The binder covers a largely helical surface of a GntR family transcriptional regulator from Actinomycetes. The surface has a mostly nonpolar patch near the start of the chain and a more highly charged region farther along.

Target sequence: MNTAADRKRKPLLRLSDVAAAHVRELIVSGQLRAGEFIRPETVADELGISATPAREGLLLLQTEGFLTIEPRRGFSVTALSSEDIRDIYDAQALLGGELTARATRLITPELLDQLEATQAELEKAAAEKDYEAVERLNHRFHEAIYRLAGSRKIRWLIKTTLPYAPRKFFAAVEGWPEASAQDHRAIIEHLRSGDEEAAREAMARHVRKAGALLAEHLAASGTLG

Starting minibinder, 63 residues: MGIVEEFVDFINKNNDSYDKILDFLKSKNFSEKEKYYVQIVLEVAYELFDDDDFYDLLYYVVQ

Structure prediction before any mutation:
């Protein structure tokens, strides 16, 4: 017995999801390091929320593999290896490649024009070292391709792999904006030519190259941030 | 109530109106710490907005 109001209802935000997002950012930015402990009361105080949703947020992160429950001691940050980062980006590459292949069958001249314009704006932002804009425009480029493919659940799975990179990490890696621009323009040309398998492989390779950069950073520094 | 609870509650009551959410943000004078928390709430709320609206709200906050 669905009503019009039920059809228009959007999911409610939960304070536990905000707590999880906050602590995940602390981990990814390097403010909390592997083996360090975090208490629900600390999170609650920081966010100005009660301890209940704060604890629920930490349990979400434990389920996601960011935290480990240690008896008597509470939640500690789980170590992530360079191999873990490469595995995460391999999964992202497979899914992104598949969505790009699907998008090839649905591409339009209008979307190709949009991708070209976004990429040109991205290259300008990179030349100006506007790392916030580089990050935003890079996300816009990939999202436009993935949204065309549809496949809501695959897009959701890709989204679960995105939080492992610190904000603006890739924008600031020397040489990466230029290499990424070459990759993005190759992807555009494969979409234009209708070469579904070339588009798949170009996107997958591009994503794996990004994962290798982050994995190498972790190996060199001991932290994601 | 703190800004996190206030903003989550506001979004939950008004998630069908980009203009109301932008007006809420404009009505506040956030400290730098509060800007970070508001940004976190927006990122959790990502799926509620189309892409352009989300980034316009985020850009407003991080300035």
């Amino acid at each position: 017995m669905n009503t019009a109001a039920d059809r228009k209802r959007k999911p409610l935000l939960r304070l536990s999801d905000v707590a999880a997002a906050h602590v995940r950012e602390l981990i990814v930015s390097g403010q909390l390091r592997a083996g360090e402990f975090i208490r629900p009361e600390t999170v609650a105080d920081e966010l100005g929320i009660s301890a209940t949703p704060a604890r629920e947020g930490l349990l979400l992160l434990q389920t996601e593999g960011f935290l480990t429950i240690e008896p008597r001691r509470g939640f500690s940050v789980t170590a992530l290896s360079s191999e873990d980062i490469r595995d995460i980006y391999d999964a992202q590459a497979l899914l992104g490649g598949e969505l790009t292949a699907r998008a090839t069958r649905l591409i339009t001249p209008e979307l190709l024009d949009q991708l070209e314009a976004t990429q040109a704006e991205l290259e300008k932002a990179a030349a100006e070292k506007d790392y916030e804009a580089v990050e935003r425009l890079n996300h816009r480029f990939h999202e436009a391709i993935y949204r065309l493919a549809g496949s809501r659940k695959i897009r959701w799975l890709i989204k679960t792999t995105l939080p492992y990179a610190p904000r603006k990490f890739f924008a600031a890696v020397e040489g990466w904006p230029e290499a990424s621009a070459q990759d993005h323009r190759a992807i555009i040309e494969h979409l234009r030519s209708g070469d579904e398998e070339a588009a798949r492989e170009a996107m997958a390779r591009h994503v794996r190259k990004a994962g290798a950069l982050l994995a190498e950073h972790l190996a060199a520094s001991g932290t994601l941030g | 109530m703190g800004i996190v609870e206030e903003f989550v509650d506001f979004i939950n009551k008004n998630n069908d109106s980009y203009d109301k959410i932008l007006d809420f943000l404009k009505s506040k004078n956030f400290s730098e710490k509060e800007k970070y928390y508001v940004q976190i709430v927006l990122e959790v709320a990502y799926e509620l907005f189309d892409d352009d609206d989300f980034y316009d709200l985020l850009y407003y906050v991080v300035q």

Binder helices 1 and 3 meet the nonpolar patch around target L13, L15, V18 and L47, while helices 3 and 4 reach target R136, H139, R140, K159 and R167. All structures and binding effects described here are computed and would need confirmation by experiment. Substitutions always refer to the binder, and the starting design is the first running best.

## Candidate 1

Should E5Q and I40L be adopted, the target is predicted to be held about equally tightly. In helix 1, binder Q5 keeps the glutamate's contact with target L15 but loses I49. In helix 3, binder L40 still meets target A21 and H22 and also reaches V18. Both substitutions roughly preserve size, which may explain the lack of effect. Neither is kept.

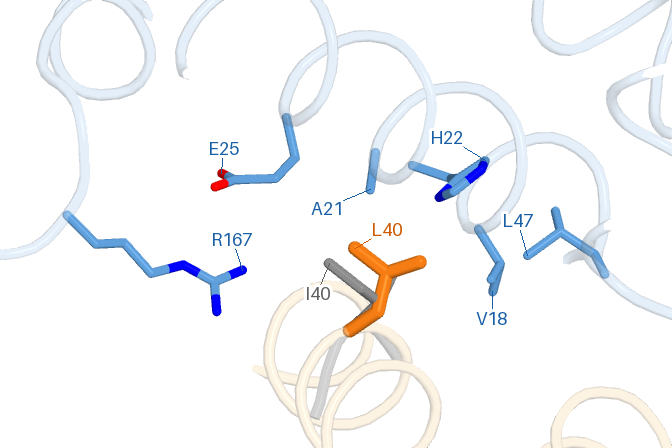
I40L near target V18, A21 and H22, with the old side chain in gray, the new one in orange and target residues in blue. Throughout, dashed lines are the polar contacts of just the one model drawn; the description keeps to bonds found in a majority of the models.

## Candidate 2

What is modeled here is Y37F, and it appears to leave binding essentially unaffected. Binder Y37, in helix 3, lies against target L47 and hydrogen-bonds to the backbone of target E46. Phenylalanine loses that bond but touches both residues, suggesting that the ring matters more than the hydroxyl. Y37 stays.

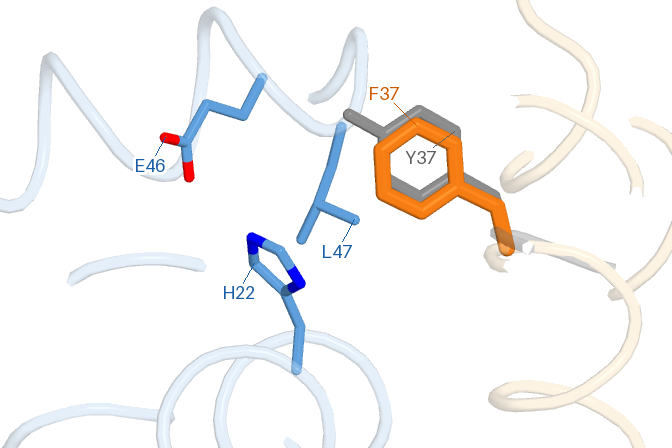
Y37F near target H22, E46 and L47.

## Candidate 3

The K33R variant is set against the running best, and its predicted binding is comparable. Neither lysine nor arginine at this helix 3 position makes a lasting contact with the target, and the positive charge is conserved. The substitution is dropped.

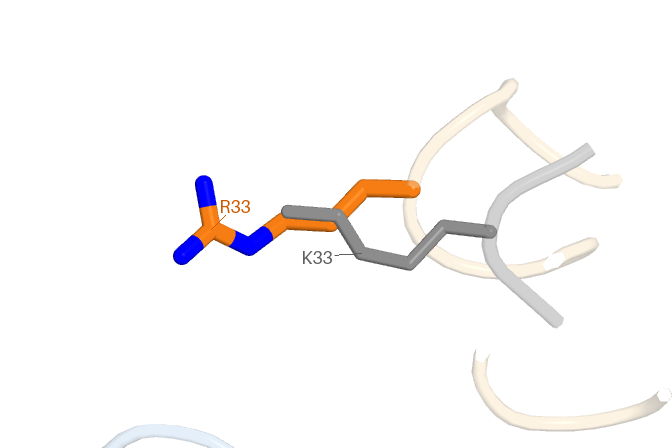
K33R, with no target residue near enough to be drawn.

## Candidate 4

With L58M, the target is expected to be held about as tightly as before. This helix 4 position has no persistent target contact with either nonpolar side chain. Binder L48 gains a contact with target P11, to no evident benefit, and L58 is retained.

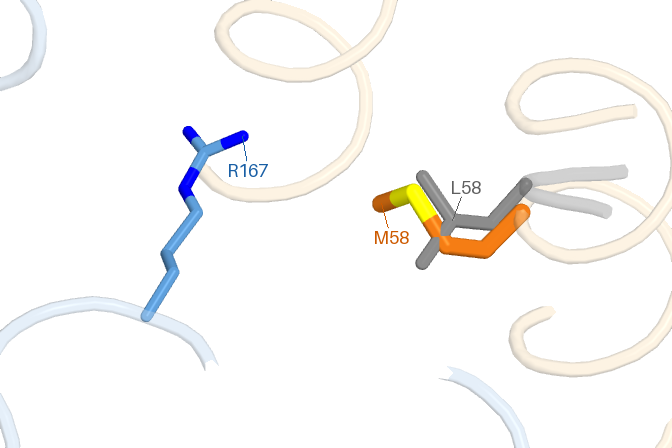
L58M near target R167.

## Candidate 5

E5K and Y37F, modeled together, appear to make little difference to binding. Binder K5 only grazes target L15 and loses I49, while F37 keeps target L47 without the backbone hydrogen bond. Binder L48 also loses contact with target K10. Since even a charge reversal is tolerated in this pair, position 5 seems undemanding. The running best is unchanged.

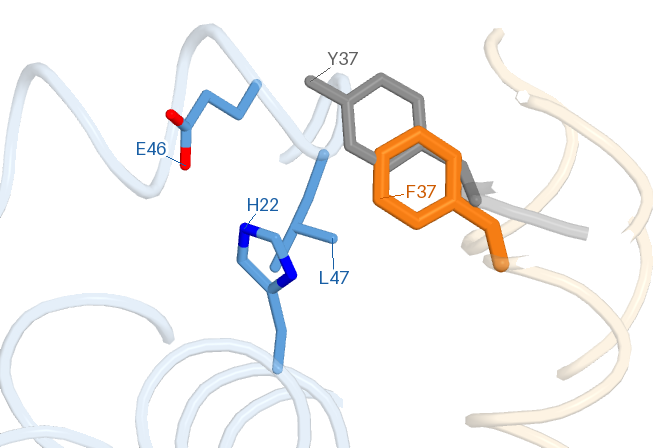
Y37F alongside target H22, E46 and L47.

## Candidate 6

Set against the running best, the variant with V4L and N12A has inferior predicted binding. Both sites are in helix 1. Binder L4 meets target V18 and L47 as valine does. Alanine, however, gives up the contacts of binder N12 with target L12 and L13, including a hydrogen bond to the L13 backbone. Other contacts shift, with target L13 trading binder A45 for V44. Loss of the asparagine is the likelier cause, though the pair is not separated. Both are rejected.

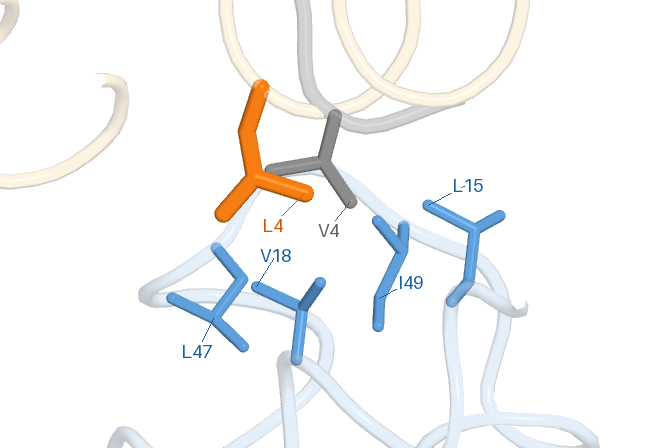
V4L among target L15, V18, L47 and I49.

## Candidate 7

Should Y46E and E47D be adopted, the target is predicted to be held more tightly. In helix 3, binder Y46 rests against target H139, whereas the new glutamate hydrogen-bonds to it. Binder D47 preserves the salt bridge to target K159 with a shorter side chain. Elsewhere, binder V44 gains target L13, while L48 loses its nonpolar contacts with target K10 and L13. An added carboxylate plausibly suits this region rich in basic residues, but the gain belongs to the pair. This candidate becomes the running best.

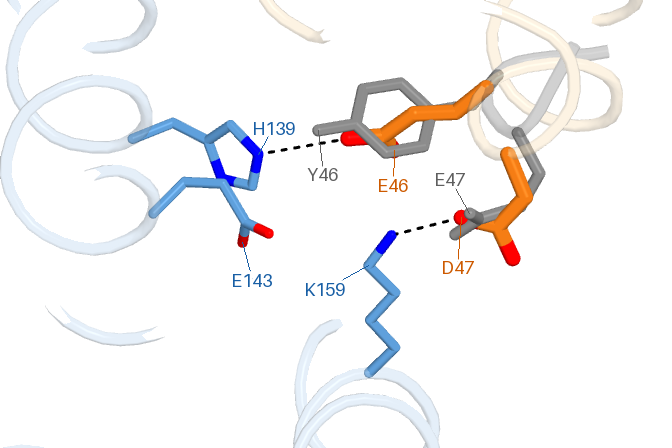
Y46E and E47D near target H139, E143 and K159.

## Candidate 8

The substitution modeled in this case is D50E, and it appears to enhance binding. In the loop before helix 4, binder residue 50 only brushes target R147, whether aspartate or glutamate. The changes lie nearby: binder D51 moves its salt bridge from target R147 to R140, D52 also pairs with R140, and L58 comes against target R136. The longer side chain may therefore act indirectly, by altering how helix 4 sits. D50E is carried forward into the new running best.

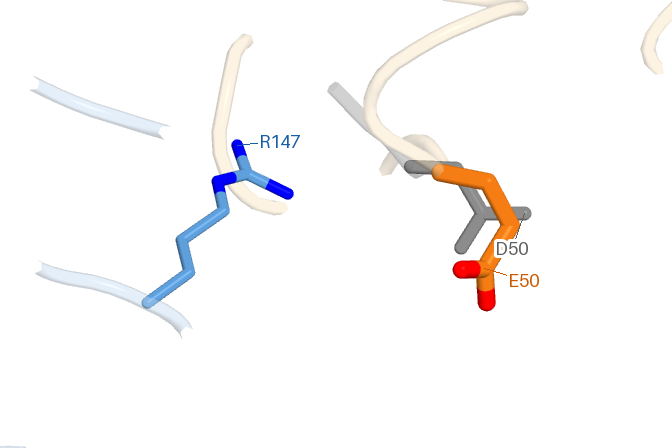
D50E near target R147.

## Candidate 9

The variant carrying Y37F and V62S is compared with the running best, and its computed binding is inferior. Binder F37 again exchanges the backbone hydrogen bond for simple contact with target E46. Near the end of helix 4, binder V62 leans on target E132, a contact the smaller, polar serine does not maintain. Binder V4 also loses target L47, and Y55 loses target R140. Because Y37F alone is neutral in the starting design, V62S is the stronger suspect. Neither is kept.

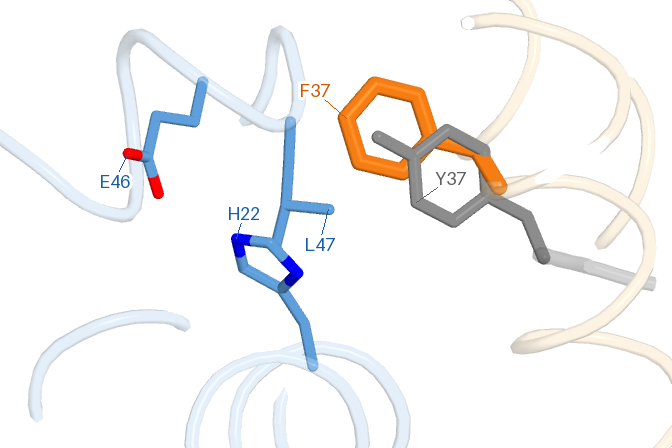
Y37F beside target H22, E46 and L47.

## Candidate 10

If N15A and V62S are introduced, the target is expected to be held more weakly. Binder loop position 15 has no stable target contact before or after, and S62 scarcely reaches target E132. Binder D51 returns to target R147, the salt bridges to R140 disappear, and binder L58 leaves target R136. This reverses the rearrangement seen with D50E and suggests that valine helps seat helix 4, although V62S is not tested alone. The pair is discarded.

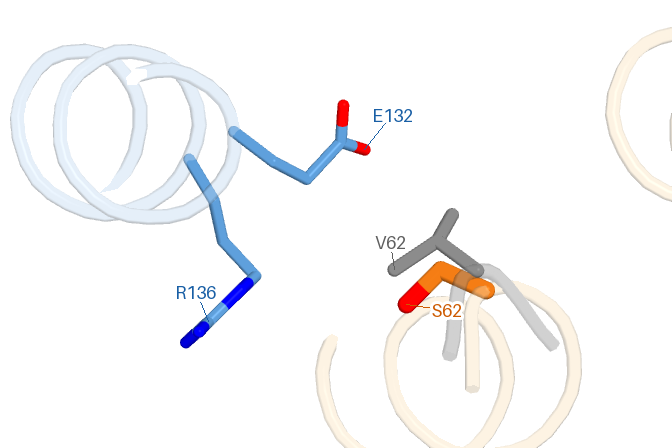
V62S near target E132 and R136.

## Candidate 11

Modeling N15M appears to leave binding much as it is. The longer methionine reaches from the binder loop to target K10, which asparagine does not steadily contact in the running best. Touching a flexible lysine at the edge of the site seems to add little, and N15 remains.

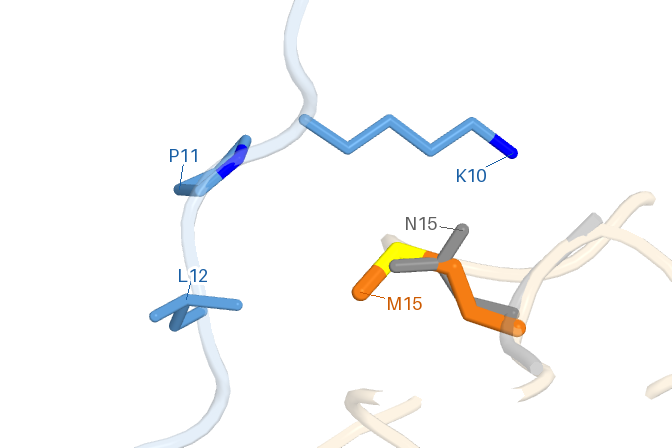
N15M near target K10, P11 and L12.

## Candidate 12

Against the running best, the variant with Y37W and V44Y shows far inferior predicted binding. Both substitutions enlarge helix 3 side chains. Binder W37 loses the backbone hydrogen bond but touches target H22, E46 and L47. Binder Y44 keeps the valine's contacts with target L13 and D17 and adds a hydrogen bond to D17. These contacts do not explain so large a loss, though crowding by either ring is possible. Both are rejected.

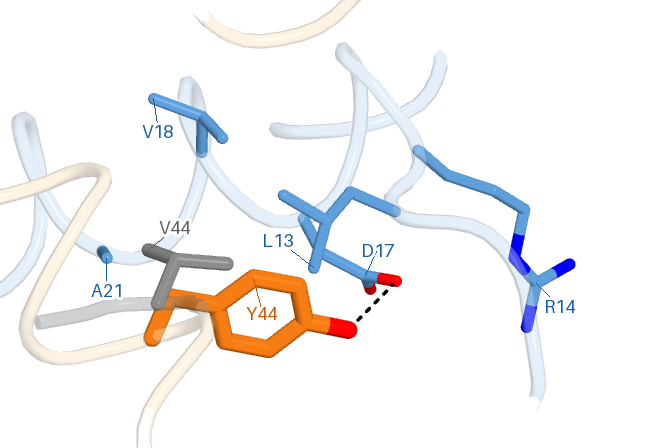
V44Y among target L13, D17, V18 and A21.

## Candidate 13

Should G2L and Q39L be adopted, the target is predicted to be held more weakly. Binder G2, ahead of helix 1, lightly touches target G48, and Q39, in helix 3, lightly touches target R167. Neither leucine keeps a stable contact. Binder N15 gains target K10, but V44 loses target L13 and D51 loses its salt bridge to target R140. The effect may be indirect and cannot be assigned to either site. The running best stands.

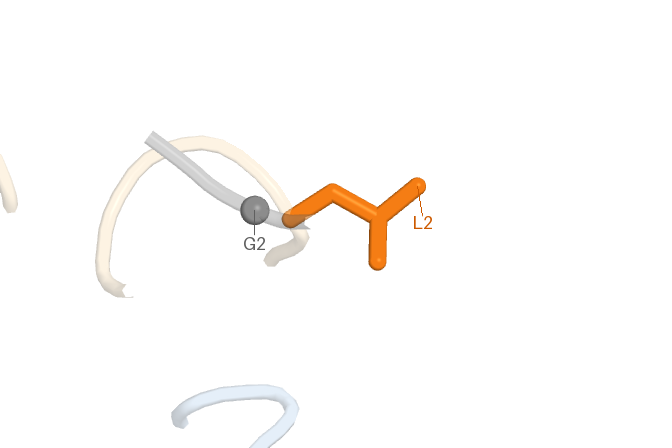
G2L, with no target residue within drawing distance.

## Candidate 14

What is modeled here is E43Y, and it appears to impair binding severely. Binder E43, in helix 3, forms a salt bridge with target R167. Tyrosine lies against the arginine but cannot complement its charge, which is the likely reason for the loss. Binder V44 also loses target L13, and Y55 loses target R140. E43 is retained.

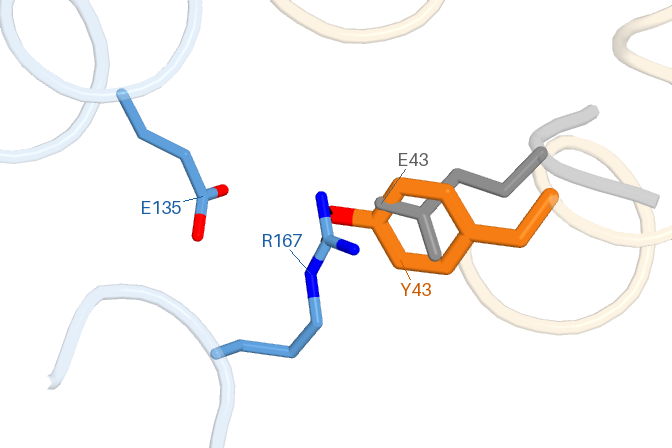
E43Y near target E135 and R167.

## Candidate 15

The variant with E5Y and N12V is set against the running best, and its predicted binding is inferior. Binder Y5 meets target L15 as glutamate does. Binder V12, which has no side-chain amide, loses the hydrogen bond to the target L13 backbone, leaves L12 and only skims L13. The parallel with N12A points to the asparagine, though again a second substitution is present. Neither is carried forward.

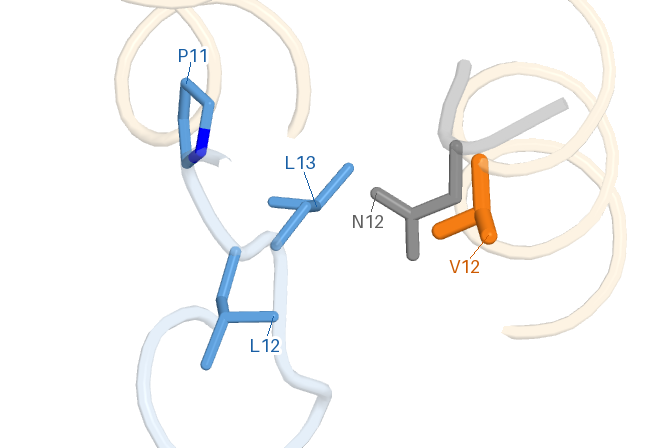
N12V near target P11, L12 and L13.

## Candidate 16

With Y37A and E46Y, the target is expected to be held far more weakly. Binder A37 loses the hydrogen bond to the backbone of target E46 and hardly reaches target L47. Restoring tyrosine at binder position 46 keeps contact with target H139 but removes the hydrogen bond to it and a salt bridge to target K159. It also ends a close approach to the like-charged target E143, which apparently does not compensate. Binder Y55 and L58 lose target R140 and R136, respectively. Either substitution could contribute, and both are rejected.

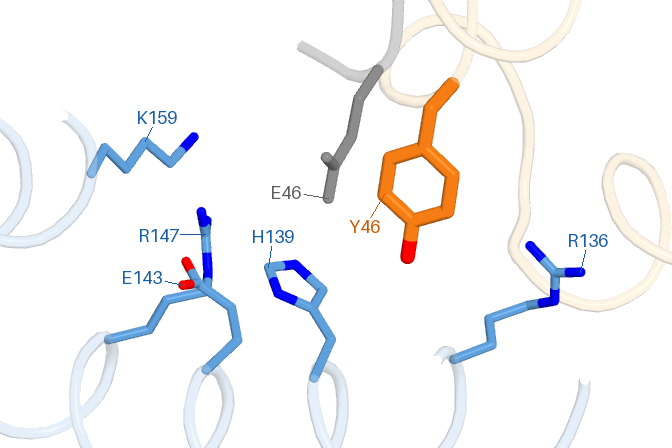
E46Y among target H139, E143 and K159.

## The final design and what the target wants

The best design overall is candidate 8, which carries Y46E, E47D and D50E. It is predicted to bind far better than the starting design, with a confidently modeled interface.

Final sequence: MGIVEEFVDFINKNNDSYDKILDFLKSKNFSEKEKYYVQIVLEVAEDLFEDDDFYDLLYYVVQ

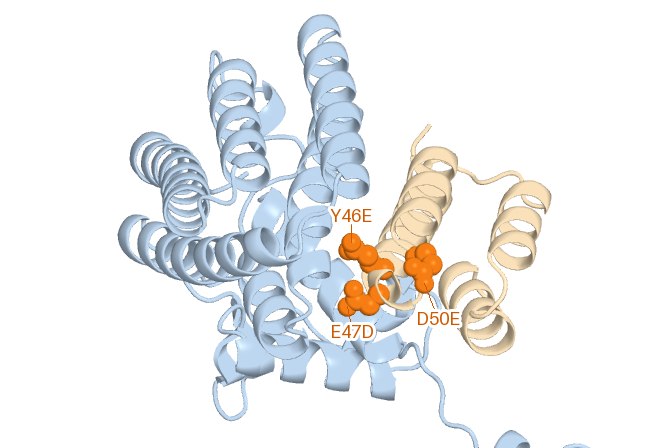
The final complex, with the target in pale blue, the binder in pale orange and side chains that differ from the start as orange spheres.

On the charged region, the predictions favor acidic binder side chains. E43 pairs with target R167 and has the clearest individual support. Binder E46 engages target H139 and K159, D47 pairs with target R147, R155 and K159, and D51 and D52 pair with target R140. Glutamate is preferred to aspartate at binder position 50, apparently for its effect on neighbors. Binder Y55, L58, Y59 and V62 complete this side against target E132, R136, H139 and R140.

On the nonpolar patch, the predictions favor keeping compact aliphatic residues at binder positions 4, 8, 11, 40, 41, 44 and 45, and Y36 against target H22. They also favor asparagine at 12 for the target L13 backbone, and tyrosine or phenylalanine at 37 for target L47. Binder positions 5, 15 and 33 offer no predicted gain from the residues tried.

The predictions argue against tyrosine at 43 and, from paired substitutions only, against replacing N12, serine at 62, larger rings at 37 and 44, leucines at 2 and 39, and Y37A with E46Y. In these models, preserving charge pairing and fit counts for more than adding contacts.